The binder covered a largely helical surface of a bacterial inosine-5'-monophosphate dehydrogenase, where a hydrophobic patch lay among polar and positively charged side chains. Structures and binding outcomes alike came from computation, and none was measured.

Target sequence: MKHLDPISHVMTANMKTVQISQKMSEVLRVLAENQIHHVPVVDGQRLTGMISTTDIIRLNITLSNADEWSIEKVMKKNLVTIEINETVRKAAQLLSDGIFHSLPVIDRDRHLVGIITSTDLIRYLAKLC

Starting binder sequence: SLRRERRNYALAREALRVLIEALDDRDMSPAQRRRVARFARRVVRRLESGDLAGFLDEAEEEVADDPELRRYRERFKREMERLAQ

Here is the predicted structure of the unmutated complex.
């Protein structure tokens, strides 16, 4: 009941993203400079994929070879997402059932409007107890 | 690094499940619910610091002396053991 709050109470709208048309070196820069492990890939406002530090490591992508890779070929395309009108409970269910740390929040046009991390959600739910 | 990421994911997932169960459990007292919340908060602190060496010892203190909450500790232990393989 209390965790029927809208996910906008937990999500961050001020997230870092990269455009699918950008170079892979920009992805490395964004991940490093912001000390984040995942960055959404967008085309304009539309969510198209996600790149993680795990992807970078697994593919042995470095600053010296980064621009030999296209963002489109590196990014994960089959994402679990949540629509902005869903609840904190739904977000918690999706994150607890999946194999990922973050949940992109989209509107009806699949425009990226926020992101929810597991740690932010844990903090929020712990306050409700 | 990849093993660390997988363990952090497992801990976060279990903490979310535990919190949802605590919020839904009408038989849980307010004091028990608060202890579960403190346990979950310690999980988040360890995920952010990356120091898991002392995590189970500190987190276990929050739930160790309550028989009804002991099962949450055992669930975390099983999940950690599963991902260590």
């Amino acid at each position: 009941m209390k965790h029927l709050d809208p996910i906008s109470h937990v999500m961050t709208a001020n997230m870092k993203t990269v455009q699918i048309s950008q170079k892979m070196s920009e992805v490395l820069r964004v991940l490093a400079e912001n000390q984040i492990h995942h960055v959404p890939v967008v085309d304009g406002q539309r969510l198209t994929g996600m790149i993680s530090t795990t992807d970078i490591i697994r593919l042995n992508i470095t600053l010296s070879n980064a621009d030999e890779w296209s963002i489109e070929k590196v990014m994960k395309k089959n994402l679990v997402t949540i629509e902005i009108n869903e609840t904190v409970r739904k977000a918690a269910q999706l994150l607890s059932d999946g194999i990922f740390h973050s949940l992109p929040v989209i509107d009806r046009d699949r425009h990226l409007v926020g992101i929810i991390t597991s740690t932010d959600l844990i903090r929020y739910l712990a306050k409700l107890c | 690094s990849l093993r660390r990421e997988r363990r952090n994911y497992a801990l976060a997932r279990e903490a979310l499940r535990v919190l949802i169960e605590a919020l839904d459990d009408r038989d849980m007292s307010p004091a028990q619910r608060r202890r579960v919340a403190r346990f979950a908060r310690r999980v988040v602190r360890r995920l952010e610091s990356g120091d898991l060496a002392g995590f189970l010892d500190e987190a276990e203190e929050e739930v160790a002396d309550d028989p009804e909450l002991r099962r949450y500790r055992e669930r975390f232990k099983r999940e950690m053991e599963r991902l260590a393989q």

In the starting model, binder helix 1 laid A15, L16, L19, I20 and L23 across a patch that included target A92, L95, L121, I122 and L125. Helix 2 ran alongside, and binder D24 and E48 formed salt bridges with target R89 and R123, respectively. Each mutant was built on and compared with the template, meaning the best design up to that point.

For L16A with L23F, predicted affinity fell far below that of the template. No reliable binding arrangement emerged. Both leucines belonged to helix 1, where L16 had rested on target L95, L121 and I122, and L23 on target H3, L125, L128 and C129. Alanine may have left a cavity and phenylalanine may have crowded its site, but the effects could not be separated.

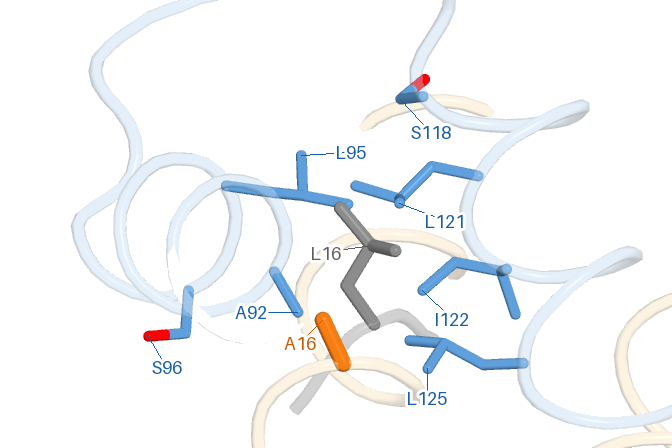
L16A is shown near target L95, L121 and I122, with the old side chain gray, the new one orange and target residues blue. These views use one predicted model apiece and draw its polar contacts as dashes; the text goes by what most predictions agree on, which may be fewer bonds.

V43A appeared to help binding in the model and was carried forward. This helix 2 position made no lasting target contact as either residue, although binder R13 gained a hydrogen bond to the backbone of target G98. The effect was presumably indirect, perhaps through alanine's greater preference for helices.

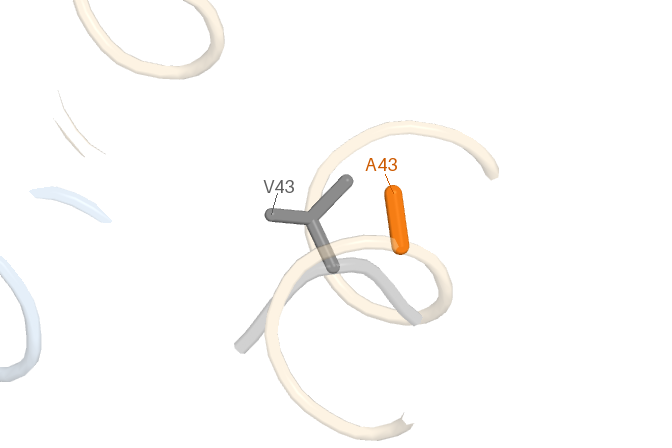
V43A is shown with no target residue near enough to draw.

With A22V and D27G, the target was predicted to find an essentially unchanged partner, and neither edit was kept. In helix 1, valine reached target L125 and C129, which alanine had not, while loop position 27 stayed clear of the target. The binder shifted, and its L16 and L19 exchanged contact with target I122 for other neighbors, so gains and losses may have cancelled.

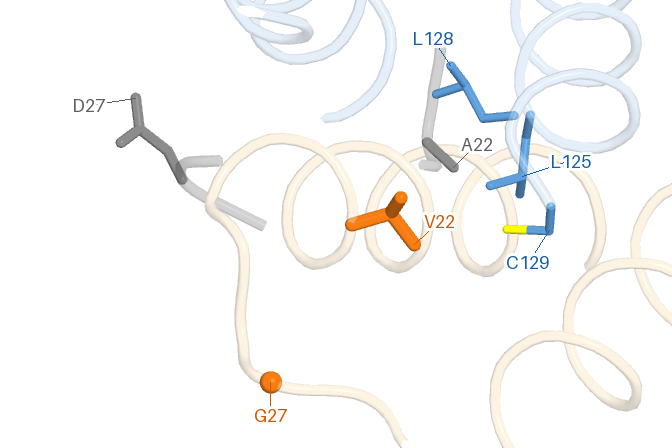
A22V and D27G are shown near target L125, L128 and C129, with the old binder superposed on the new pose.

For L23W, predicted affinity dropped sharply. Tryptophan still met target H3, L128 and C129 but lost leucine's contact with L125, and binder L19 and R33 parted from target A126 and C129, respectively. The large, rigid ring probably fitted this site poorly and disturbed the packing around it.

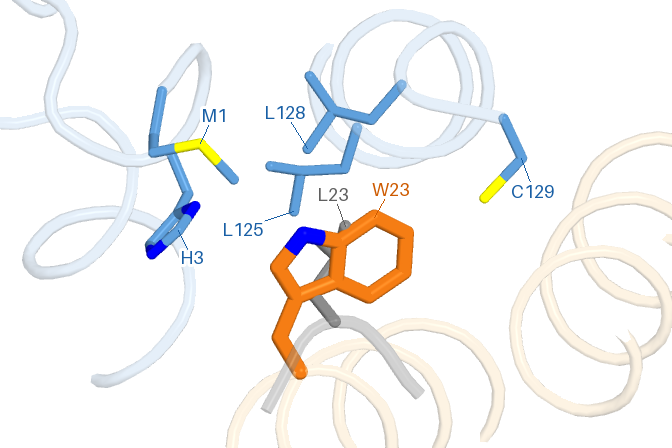
L23W is shown near target H3, L125, L128 and C129.

A59V seemed to hurt modelled binding badly. Neither residue at this helix 3 position engaged the target. Binder V44 gained contact with target R123 and binder R13 lost its bond to target G98, which hardly explained so large a decline. A β-branched side chain may have strained the binder's own fold.

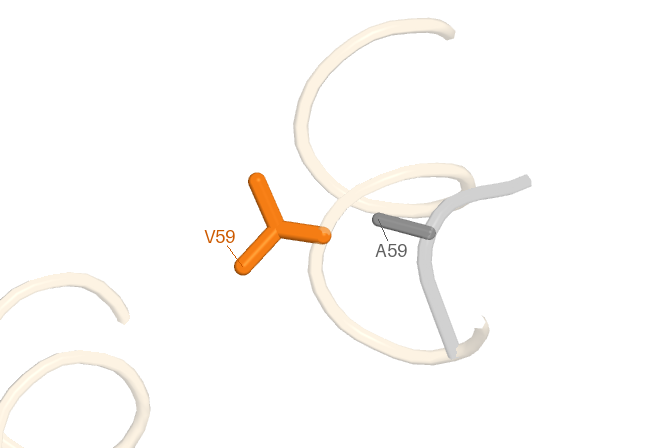
A59V is shown with no target residue within drawing range.

Given A22V and L52A, the binder was predicted to be a tighter partner, and this mutant became the template. V22 only grazed target C129, and position 52 in helix 3 was off the interface before and after. As the binder repositioned, its R13 bonded to the backbone of target S96 and its I20 reached target R89. Neither edit could be credited alone.

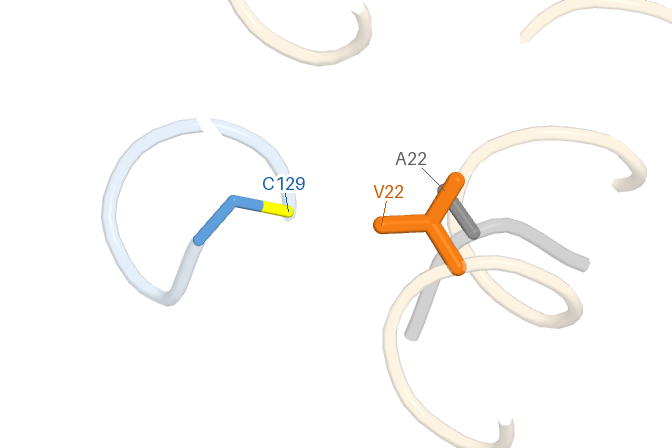
A22V is shown beside target C129.

For D25S, predicted affinity improved over the template, and the edit was kept. Neither aspartate nor serine at this loop position held a target contact, but the binder moved and its E5 regained a hydrogen bond to target T54. The smaller, uncharged residue may have altered how the loop positioned helix 1.

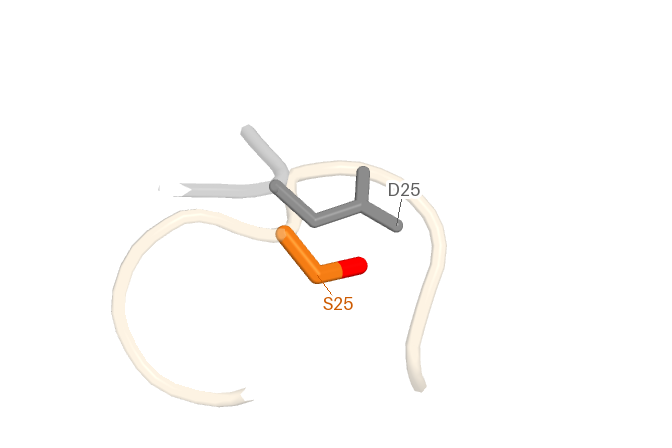
D25S is shown with no target residue close enough to include.

A59V together with F76A looked harmful to modelled binding. These positions, in helices 3 and 4, remained away from the target, yet the binder shifted. Its L16 left target I122 for S96 and S118, its Y9 left target F100, and its R17 lost a bond to the S96 backbone. Altered packing within the binder was a plausible cause, consistent with the earlier A59V mutant.

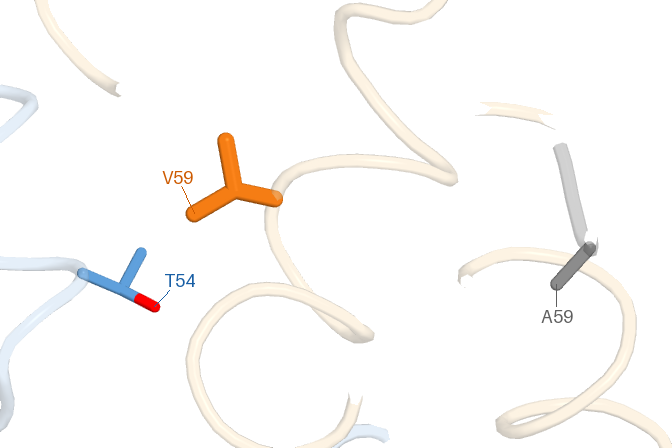
A59V is shown near target T54, with the old binder overlaid on the new pose.

With D27G alone, the target was expected to bind about as well as before, and the template stood. Both residues at this loop position lacked stable target contacts. The bond from binder E5 to target T54 disappeared at no evident cost, suggesting that it was not decisive by itself.

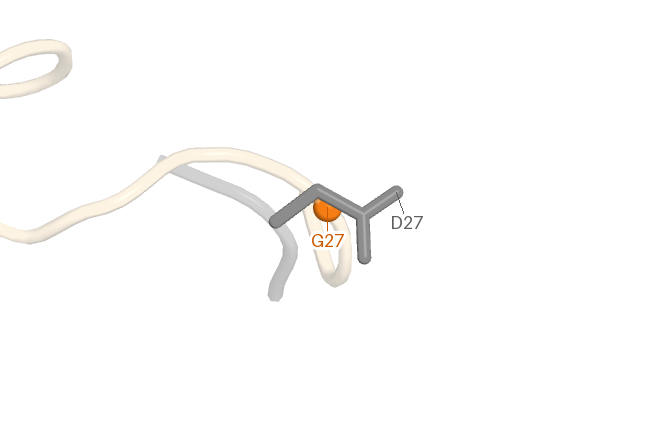
D27G is shown with no target residue in range.

For L2E with A37W, predicted affinity was greatly diminished. The model gave no dependable placement for the binder. L2, near the start of helix 1, had only brushed target R58, whereas A37 in helix 2 had sat against target C129. Tryptophan may not have fitted where a methyl group had, although a contribution from L2E could not be excluded.

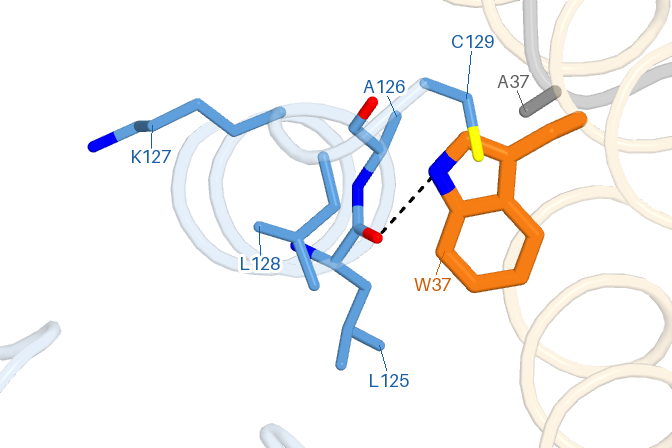
A37W is shown near target L125, A126, L128 and C129.

I20V with D24E seemed neutral for predicted binding and was not adopted. In helix 1, the shorter valine gave up target A92 and L125 and touched R89 instead. Glutamate preserved aspartate's salt bridge to target R89 and also lay against that side chain. Poorer hydrophobic coverage at one position may have offset a better fit at the other.

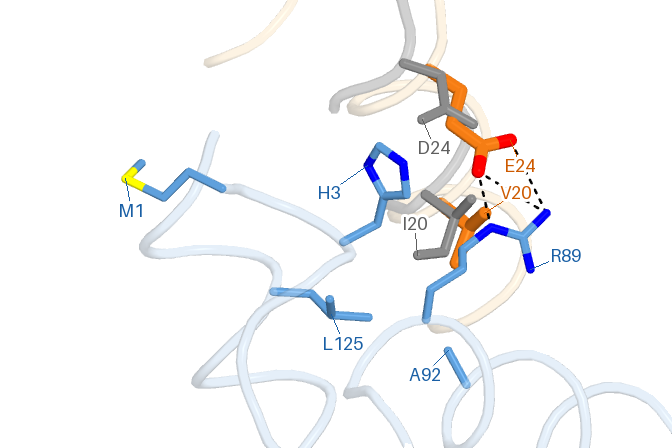
I20V and D24E are shown near target H3, R89, A92 and L125.

Carrying L2D and A40M, the binder was predicted to be much the same partner, so the template was retained. Aspartate lost leucine's faint contact with target R58 and formed no salt bridge. In helix 2, alanine had skimmed target I122, and methionine merely skimmed I122 and A126. Binder V22 and A37 lost target C129, and the extra bulk apparently brought no net benefit.

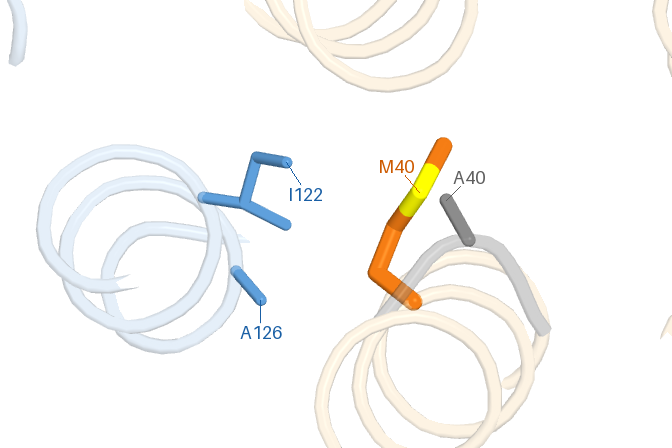
A40M is shown near target I122 and A126.

For R17K with D24F, predicted affinity declined steeply. Lysine in helix 1 still touched target S96 but lacked arginine's hydrogen bond to its backbone. Phenylalanine lay against target H3 and R89 but could not form aspartate's salt bridge, and binder L23 lost target H3. Either missing polar interaction may have mattered, and new bonds from binder Y9 and R13 did not compensate.

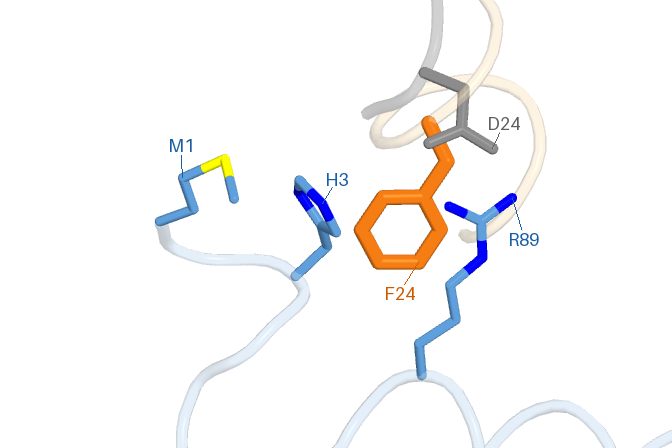
D24F is shown near target M1, H3 and R89.

D24E with L47V appeared to strengthen modelled binding, and both edits entered the template. Glutamate, one methylene longer than aspartate, kept the salt bridge to target R89, lay against R89 and H3, and hydrogen-bonded to H3. Position 47 in helix 2 contacted target T119 as either residue. Binder N8 also gained a bond to target H101, and binder E48 reached T119. Glutamate's reach offered a plausible explanation, but D24E was never tested alone.

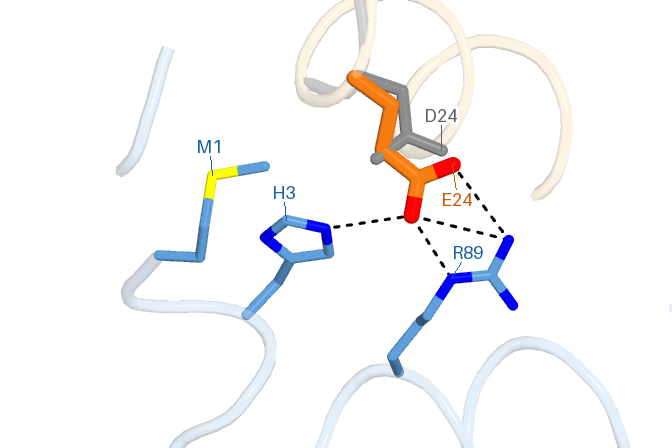
D24E is shown near target M1, H3 and R89.

With E24S, the target was predicted to find a looser partner. Serine, short and uncharged, kept none of glutamate's contacts with target H3 and R89, and binder I20 also lost R89. Although binder Y9 gained backbone bonds to target G98 and I99, this single edit supported the value of an acidic side chain at position 24.

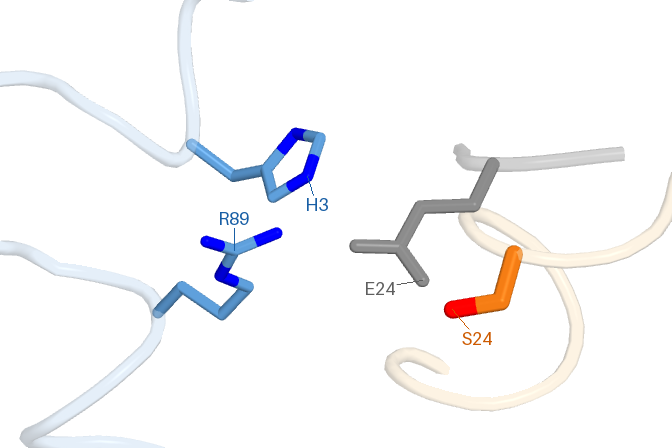
E24S is shown near target H3 and R89.

For E5L with V22L, predicted affinity fell well short of the template, by a large margin. Early in helix 1, glutamate had formed a hydrogen bond to target T54 and a salt bridge to R58, whereas leucine only grazed T54 and I57. Position 22 still contacted target C129, but binder A15 lost target I122. Removing the charge pair was a likely cause, though the larger residue at 22 may have contributed.

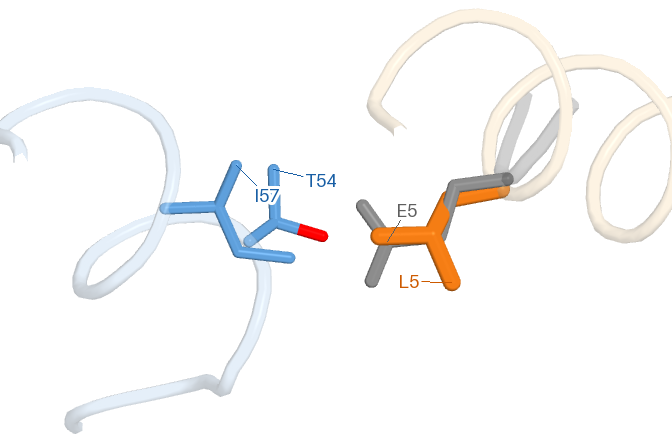
E5L is shown near target T54 and I57, with the old binder superposed on the new pose.

L16I with R41I seemed to leave modelled binding unchanged and was not kept. I16 retained leucine's contacts with target L95, L121 and I122 and added A92 and S96. In helix 2, I41 still touched target A126 and removed a positive charge from beside target R123. Neither apparent advantage produced a net gain.

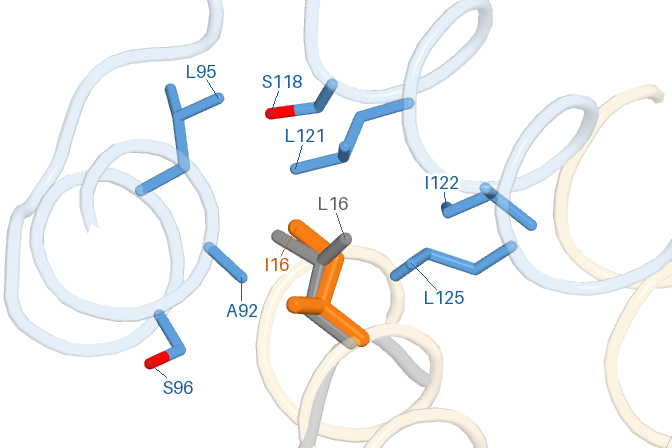
L16I is shown near target A92, L95, S96, L121 and I122.

The best design carried A22V, D24E, D25S, V43A, L47V and L52A. It was predicted to bind far better than the starting binder, with a confidently modelled interface.

Final binder sequence: SLRRERRNYALAREALRVLIEVLESRDMSPAQRRRVARFARRAVRRVESGDAAGFLDEAEEEVADDPELRRYRERFKREMERLAQ

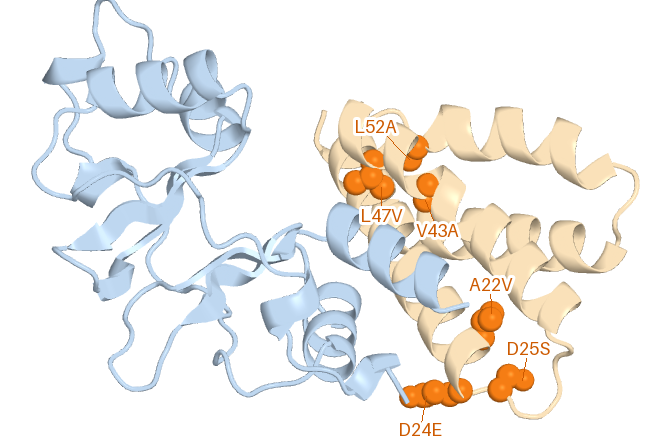
The final complex is shown with the target pale blue, the binder pale orange and the side chains that differ from the start as orange spheres.

Overall, the predictions favored aliphatic side chains along binder helix 1: leucine or isoleucine at 16 against target L95, L121 and I122, L19 and I20 around target L125, and leucine at 23 beside target L128 and C129. Around this patch they favored an acid at 24, best represented by glutamate, facing target H3 and R89. The best model also paired binder E5 with target T54 and R58, and binder R13 and R17 with the target S96 backbone. Helix 2 contributed a small A37 against target C129, V44 and V47 near target T119, and E48 opposite target R123, although several of these positions were never varied alone or at all.

The predictions argued against tryptophan at 23, serine at 24 and valine at 59. Less certainly, because these edits came in pairs, they disfavored alanine at 16, aromatic residues at 23, 24 or 37, lysine at 17 and loss of the acid at 5. Away from the interface, smaller residues at 25 and 43 were favored, probably because they influenced how the binder presented its helices.